The surface covered by this binder is a largely helical face of eukaryotic initiation factor 4E from Stramenopiles, where aromatic and aliphatic side chains are bordered by charged residues and loops. The binder is a 67-residue minibinder that meets this face mainly through its first and third helices. All structures and binding outcomes here are computed, and none is measured.

Target sequence: MAEIKQVTTPVPGQQEQQDAEHPLQTGWCIWYDKKLPKKIDVGTYQSNLQKIAAFSTVEDFWRHYIHIKRPSQLNRDVNLYLFRDRPNCAPMWEAFPNGGCWILKIKKKANVLGKMWQDLVFAAVGEAFEELDVVGIAMAIRSKEDMISVWNADNSNEETRFKIGEKLKEILMLDANTLIEYKFHANSIKDMSTFRNAKPYVFAAATPGN

Starting binder sequence: SPTPSERLKRLLGKKVFYDNLDEIRAFVQKNYGENKKIDELTEEEFEVVALQVIVLIWEAKRKGLLQ

The predicted pose of the binder on its target:
């Protein structure tokens, strides 16, 4: 928890909205995960997937978002996720067995990940994809390259799938040469079985702020 | 790299961006100075402006849903 949160400026909305906040299309949750160091355990390792915020209004989104460290301030092997707040909606392949994601790999370069992630977060909250089949977005910080992905629940609708990919290119203003790839979650699950010892996840102790 | 204006256009769509451009400029000037331009926003300032833009989107949608 403390690893991804920072001291923030006060929320400015106190004087502006009394009773009526601006509802989002759906609620959203922010999730956090940290990849365990390999040298700790050969053959098994654990993920501490944690839901760290939930919100359903623009104002409540802001109240949580200002406490989250920007990607440039986060350590290697951190994952952040923004997923819709609804039943069975979590940043796990098994939660969307007929789904998939568009994947963008990003070279390590100052502020590139941070700008892209921020634009994607605002796009998700503002429904810029115009597709409720988009269930969430994710980023992964790694030593060689970073990754951003956009997850959708139903990979069988090819038209919807390609609209999401095209909108991702538009939102992030990707060059025509930039490759994005779509991967079915069913194939990701098979790859895990190929890697035999990819799980289980074991909770590492979260340190409460104080 | 994309400018703050280009990033906002992609978040809103071109029509909504241009329809609200004066209001966005007024917000920027109110918070950061009369001579501050959208494309001069720092990353931290951009976050605040983008949040205001999201508010504008949802205000417009609410008005349309209430009609």
């Amino acid at each position: 928890m403390a690893e991804i949160k920072q001291v923030t400026t006060p929320v400015p909305g106190q004087q502006e909205q009394q009773d009526a906040e601006h509802p989002l299309q759906t609620g959203w949750c922010i999730w956090y995960d940290k990849k365990l160091p390999k040298k700790i355990d050969v053959g098994t390792y654990q993920s501490n997937l944690q839901k760290i915020a939930a919100f359903s209004t623009v104002e409540d989104f802001w109240r949580h978002y200002i406490h989250i460290k920007r990607p440039s301030q986060l350590n290697r092997d951190v994952n952040l996720y923004l997923f819709r707040d609804r039943p069975n909606c979590a940043p796990m392949w098994e939660a969307f067995p007929n789904g998939g994601c568009w994947i963008l790999k990003i070279k390590k370069k100052a502020n590139v990940l941070g700008k892209m992630w921020q634009d994607l977060v605002f796009a998700a909250v503002g429904e810029a994809f115009e597709e409720l089949d988009v269930v969430g977005i994710a980023m992964a910080i790694r030593s060689k390259e970073d990754m951003i992905s956009v997850w959708n629940a139903d990979n069988s609708n090819e038209e919807t799938r390609f609209k999401i990919g095209e909108k991702l290119k538009e939102i992030l203003m990707l060059d025509a040469n930039t490759l994005i790839e779509y991967k079915f979650h069913a194939n990701s699950i098979k790859d895990m079985s190929t890697f035999r010892n990819a799980k289980p996840y074991v909770f590492a102790a979260a340190t409460p702020g104080n | 790299s994309p400018t703050p204006s280009e990033r906002l256009k992609r978040l809103l769509g071109k029509k909504v961006f241009y329809d609200n451009l004066d209001e966005i400029r007024a917000f920027v000037q109110k918070n950061y100075g009369e001579n501050k331009k959208i494309d001069e926003l720092t990353e931290e300032e951009f976050e605040v402006v983008a949040l205001q833009v999201i508010v504008l989107i949802w205000e417009a949608k609410r008005k349309g849903l209430l009609q």

Each variant is compared with the parent sequence, meaning the best-ranked design up to that point. Changes always refer to binder residues.

## Variant 1: W58->M

With W58->M included, the binder is predicted to outbind the parent sequence by a wide margin. In helix 3, W58 lies against target L24, Q25, G126 and E127, whereas methionine keeps only L24 and G126. Binder I54 now reaches target G126, while binder E6, R7 and E43 lose their packing against target M173, D119 and K115, respectively.

A slim, flexible side chain may let the helix settle closer to the target glycine than the rigid indole does. The change is carried forward.

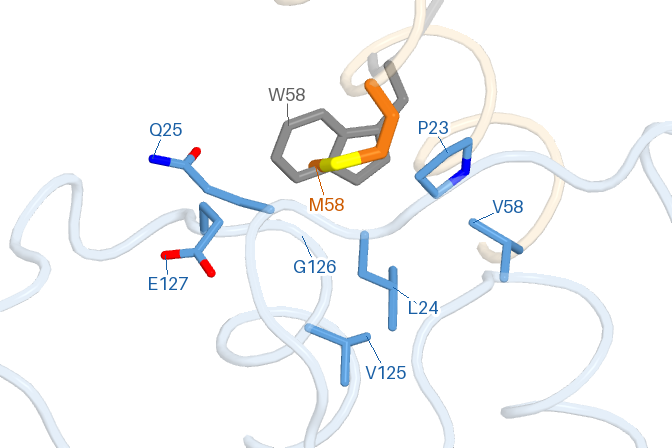
W58->M is shown near target L24, Q25, G126 and E127, with the old side chain in gray, the new one in orange and target residues in blue. In every panel, a dashed line is a polar contact in that particular model; only those that persist from model to model count as bonds in the text.

## Variant 2: L51->A/R62->F

This variant carries L51->A/R62->F and falls far below the parent sequence in predicted binding. Both positions are in helix 3. L51 rests on the hydrophobic patch of target V58, F61, W62 and F122, while R62 makes no consistent contact with the target.

The variant cannot be placed reliably on the target, so its contacts are unknown. Alanine is plausibly too small to cover the patch, although an effect of replacing the arginine cannot be excluded. Neither change is kept.

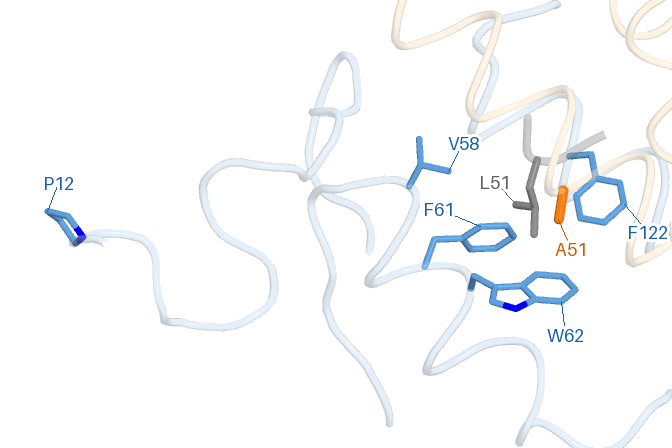
L51->A is shown with target P12, V58, F61, W62 and F122.

## Variant 3: R7->E

The binder is modified through R7->E, and its predicted affinity falls steeply. R7, in helix 1, forms a salt bridge with target D119, and no dependable bound arrangement emerges with glutamate in its place.

Reversing the charge removes that pairing and would put like charges side by side, which probably accounts for the loss. The parent sequence retains R7.

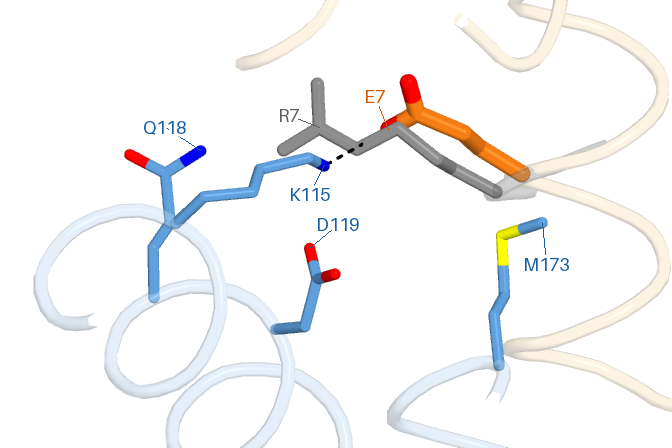
R7->E is shown with target K115, Q118, D119 and M173.

## Variant 4: R10->N/L51->V

Under R10->N/L51->V, interaction with the target is predicted to be strongly favored over that of the parent sequence. In helix 1, R10 lies against target E170 and M173, whereas N10 forms a hydrogen bond to the E170 backbone. In helix 3, V51 retains only target W62 from the patch that leucine covers. Elsewhere, binder E6, R7 and V48 gain packing against target M173, D119 and W62, respectively.

The shorter side chains may allow neighboring residues to seat better, with valine still providing a hydrophobic surface. Their separate contributions are unresolved, and both changes are carried forward.

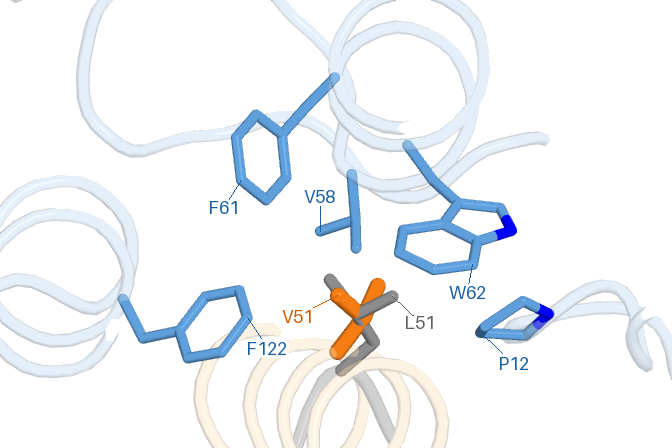
L51->V is shown with target P12, V58, F61, W62 and F122.

## Variant 5: L11->I

With L11->I in place, the binder is expected to bind more tightly than the parent sequence. This helix 1 residue moves from touching target F122 and A123 to touching D119 and F122, and binder R7 loses its packing against target D119.

Isoleucine has the size and hydrophobicity of leucine but branches nearer the backbone, so the gain likely reflects a better shape match beside the target's aromatic ring. I11 joins the parent sequence.

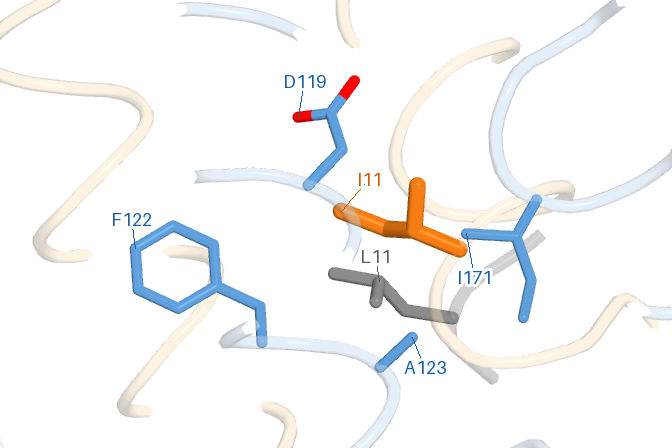
L11->I is shown with target D119, F122, A123 and I171.

## Variant 6: P2->E/L12->F

The binder carrying P2->E/L12->F outperforms the parent sequence in modelled binding. In the N-terminal loop, E2 preserves proline's contact with target M173 and adds a salt bridge to target K115, though it also approaches the like-charged D119. In helix 1, L12 only grazes target F122, A123 and G126, whereas F12 packs against F122. Binder R7 and E47 gain hydrogen bonds to target Q118, R7 again lies against target D119, and binder N10 loses its packing on target M173.

Either the new charge pair or the aromatic contact could supply the improvement. Both changes are kept.

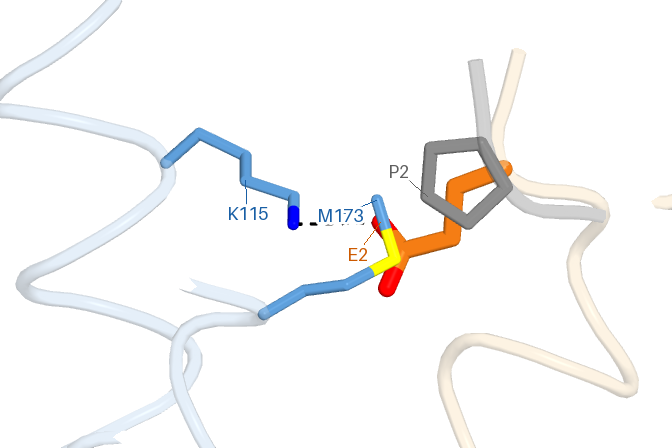
P2->E is shown with target K115 and M173.

## Variant 7: N10->R/Q52->T

When the binder is modified through N10->R/Q52->T, its predicted affinity holds about steady. N10 has only glancing contact with target E170, I171 and M173. Arginine packs against I171 and M173, hydrogen bonds to the I171 backbone and forms a salt bridge with target D119, but sits near the positive target K115. In helix 3, Q52 hydrogen bonds to the backbone of target G13, whereas threonine merely brushes target I4.

The binder also shifts, moving E2 away from target D119 and losing the packing of R7 on D119 and of N31 on target P10. Gains and losses may cancel, and the parent sequence is unchanged.

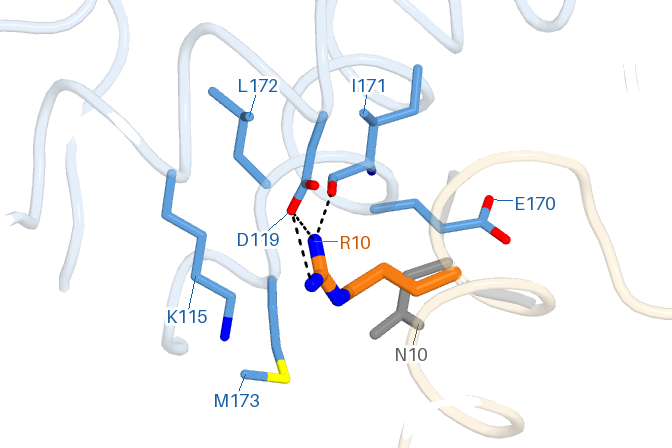
N10->R is shown with target K115, D119, E170, I171 and M173.

## Variant 8: V48->E/M58->F

Under V48->E/M58->F, computed binding is essentially unaffected. In helix 3, V48 touches target P10, P12 and W62, while glutamate finds no lasting partner. F58 keeps methionine's contacts with target L24 and G126 and adds Q25 and E127. Binder E43 replaces R7 as a hydrogen-bond partner of target Q118, and binder N31 and Y32 leave target P10.

Phenylalanine reaches the same residues as the original tryptophan, so those contacts alone do not explain tryptophan's poorer showing. The smaller ring may be easier to accommodate, or the two changes may offset each other. Neither is adopted.

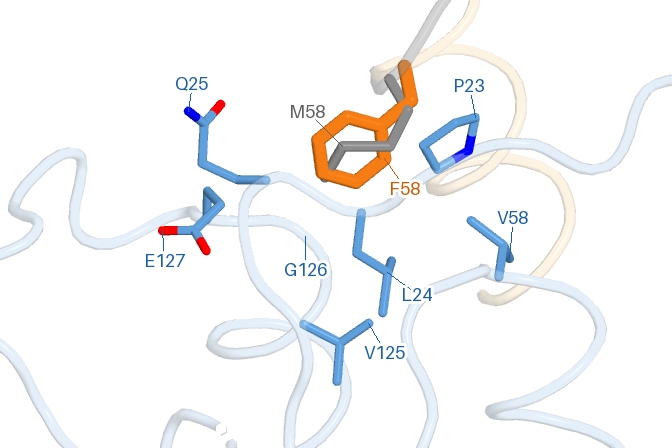
M58->F is shown near target L24, Q25, G126 and E127.

## Variant 9: Y32->I

With Y32->I included, the binder is predicted to track the parent sequence closely. Y32, in helix 2, rests against P10 in the target's N-terminal loop. Isoleucine does not maintain this contact, and binder N31 and V48 also lose their hold on that proline.

Aromatic rings often pack well against proline, but this peripheral contact appears to contribute little. Y32 stays.

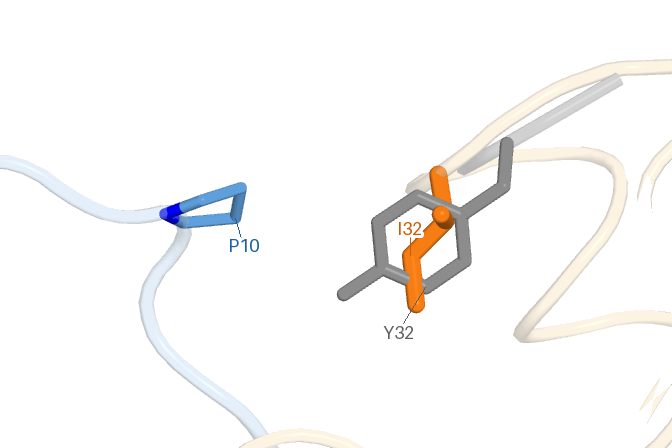
Y32->I is shown with target P10.

## Variant 10: I54->V

This variant carries I54->V and roughly matches the parent sequence in predicted binding. From helix 3, I54 contacts target V58, F122, V125 and G126, and valine keeps all but F122. Binder N31, Y32 and V48 lose contact with target P10.

A slightly shorter branched side chain seems sufficient here, perhaps because other binder residues still cover target F122. The parent sequence keeps I54.

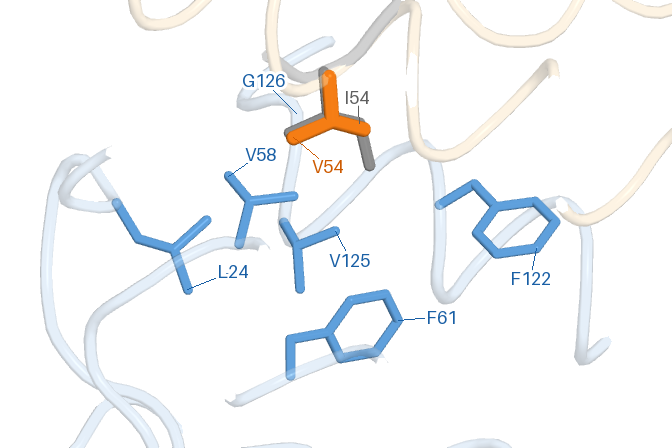
I54->V is shown near target V58, F122, V125 and G126.

## Variant 11: V51->W/Q52->Y

Modification through V51->W/Q52->Y leaves the computed affinity about level. V51 contacts target P12, F61, W62 and F122. Tryptophan instead lies along target V58, E59, F61 and W62 and hydrogen bonds to the V58 backbone. Y52 loses glutamine's hydrogen bond to target G13 without a stable replacement. Binder M58 gains contact with target V58, binder E43 takes over from R7 in bonding to target Q118, and binder N31 and Y32 part from target P10.

Position 51 apparently has room for a large ring that spreads across the patch, although any benefit could be masked by the change at position 52. Neither change is retained.

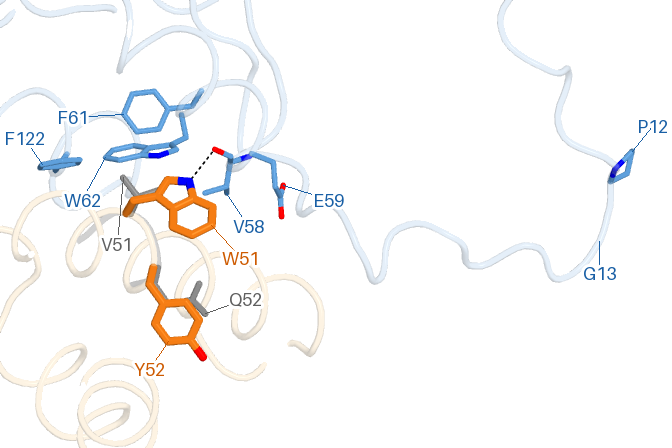
V51->W/Q52->Y is shown near target G13, V58, E59, F61, W62 and F122.

## Variant 12: I54->F

Under I54->F, interaction with the target is predicted to be strongly disfavored. Phenylalanine keeps isoleucine's contacts with target V58, F122, V125 and G126 and also reaches F61, while binder N10 gains packing against target I171. However, binder F12 loses target F122, and binder M58 loses target G126.

The ring is probably too bulky for this site and pushes neighboring binder residues off the surface, despite making more contacts itself. I54 remains.

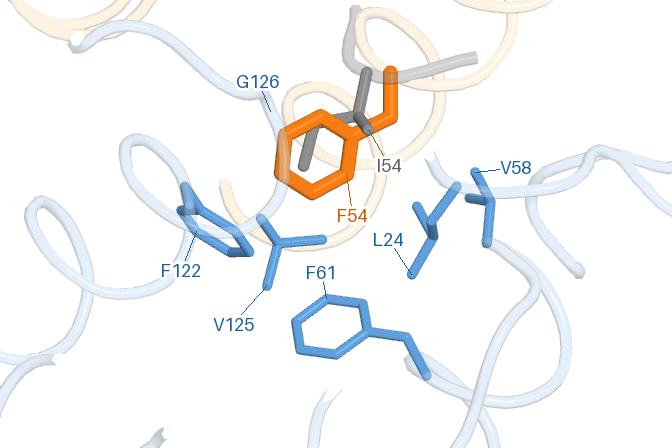
I54->F is shown near target V58, F61, F122, V125 and G126.

## Variant 13: E47->L

With E47->L in place, the binder is expected to bind about as well as the parent sequence. E47, in helix 3, lies against target W62, Q118 and F122, with a salt bridge to target R70 and a hydrogen bond to Q118. Leucine preserves the packing without the polar bonds. Binder R7 also loses its hydrogen bond to target Q118, binder V51 loses target F61, and binder N10 gains target M173.

Packing may matter more than charge here, or added hydrophobic burial may compensate for the lost bonds. E47 is kept.

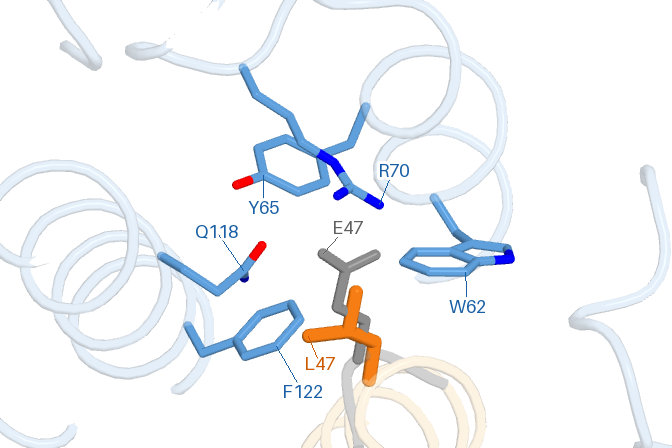
E47->L is shown with target W62, Y65, R70, Q118 and F122.

## Variant 14: F12->V/I54->Y

The binder carrying F12->V/I54->Y greatly underperforms the parent sequence in predicted binding. In the parent sequence, F12 touches target F122, and I54 sits among target V58, F122, V125 and G126. The variant's placement is too uncertain for contacts to be assigned.

Crowding by tyrosine would be consistent with the result for I54->F, and its hydroxyl may be costly to bury. Removing the ring at position 12 could also contribute. Both changes are discarded.

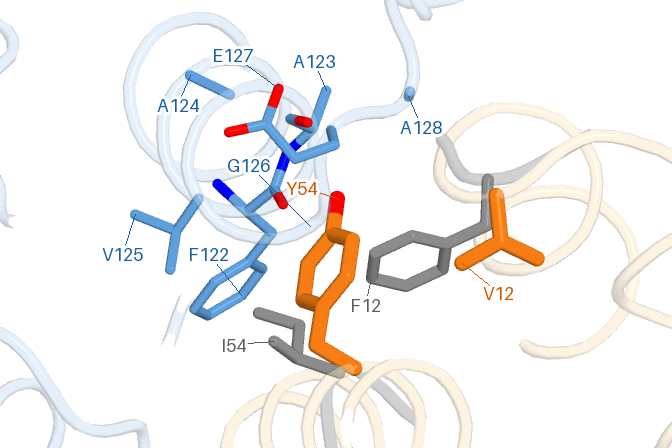
F12->V/I54->Y is laid onto the pose of the parent sequence, near target F122, A123, V125, G126 and E127.

## Variant 15: E59->D

The binder is modified through E59->D, and its modelled affinity stays about the same. In helix 3, binder E59 packs against and hydrogen bonds to target H22, which the shorter aspartate scarcely reaches.

This polar contact probably adds little, as is common where water competes for the same groups. The parent sequence retains E59.

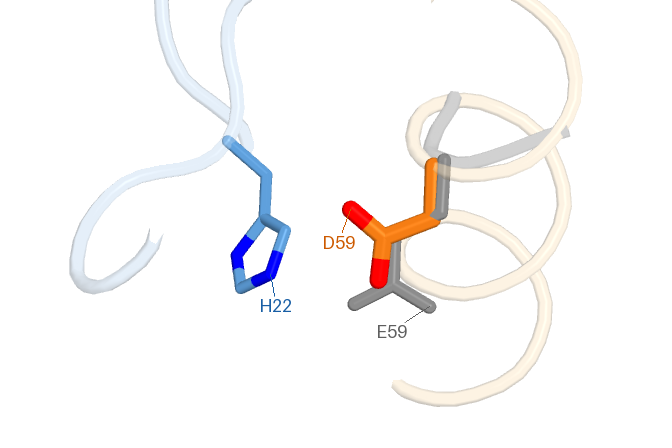
E59->D is shown with target H22.

## Final design and interface preferences

The best design overall is variant 6, which differs from the start by P2->E/R10->N/L11->I/L12->F/L51->V/W58->M. It is predicted to bind far better than the starting binder, and its interface is modelled with confidence.

Final binder sequence: SETPSERLKNIFGKKVFYDNLDEIRAFVQKNYGENKKIDELTEEEFEVVAVQVIVLIMEAKRKGLLQ

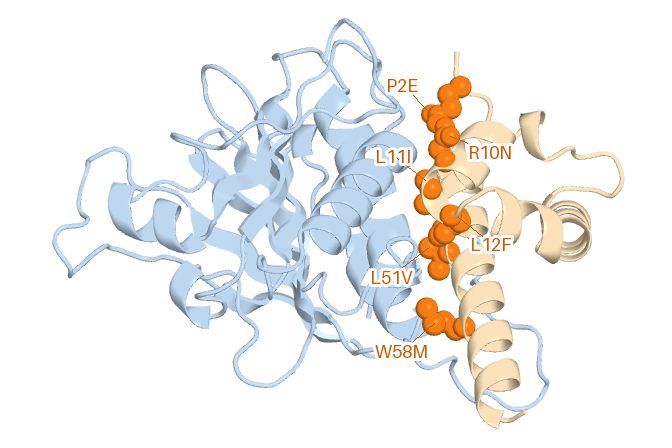
The whole final complex is shown with the target in pale blue, the binder in pale orange and the side chains that differ from the start as orange spheres.

The predictions favor a compact hydrophobic face on binder helix 3, laid across target V58, F61, W62, F122, V125 and G126. Binder position 54 suits isoleucine or valine. Position 51 does well with valine and tolerates tryptophan, both seen only alongside other changes. At position 58, next to target L24 and G126, methionine is much preferred to tryptophan, and phenylalanine is tolerated in a paired change.

On helix 1, the predictions favor arginine at position 7 opposite target D119, and isoleucine at position 11 against target F122. Binder F12, also against F122, and binder E2, beside target K115, are favored as a pair. The polar bonds of binder E47 and E59 and the packing on target P10 appear dispensable, and position 10 shows no clear preference of its own between asparagine and arginine. The changes to avoid, on these predictions, are a negative charge at position 7, an aromatic ring at position 54, tryptophan at position 58 and, less certainly, alanine at position 51.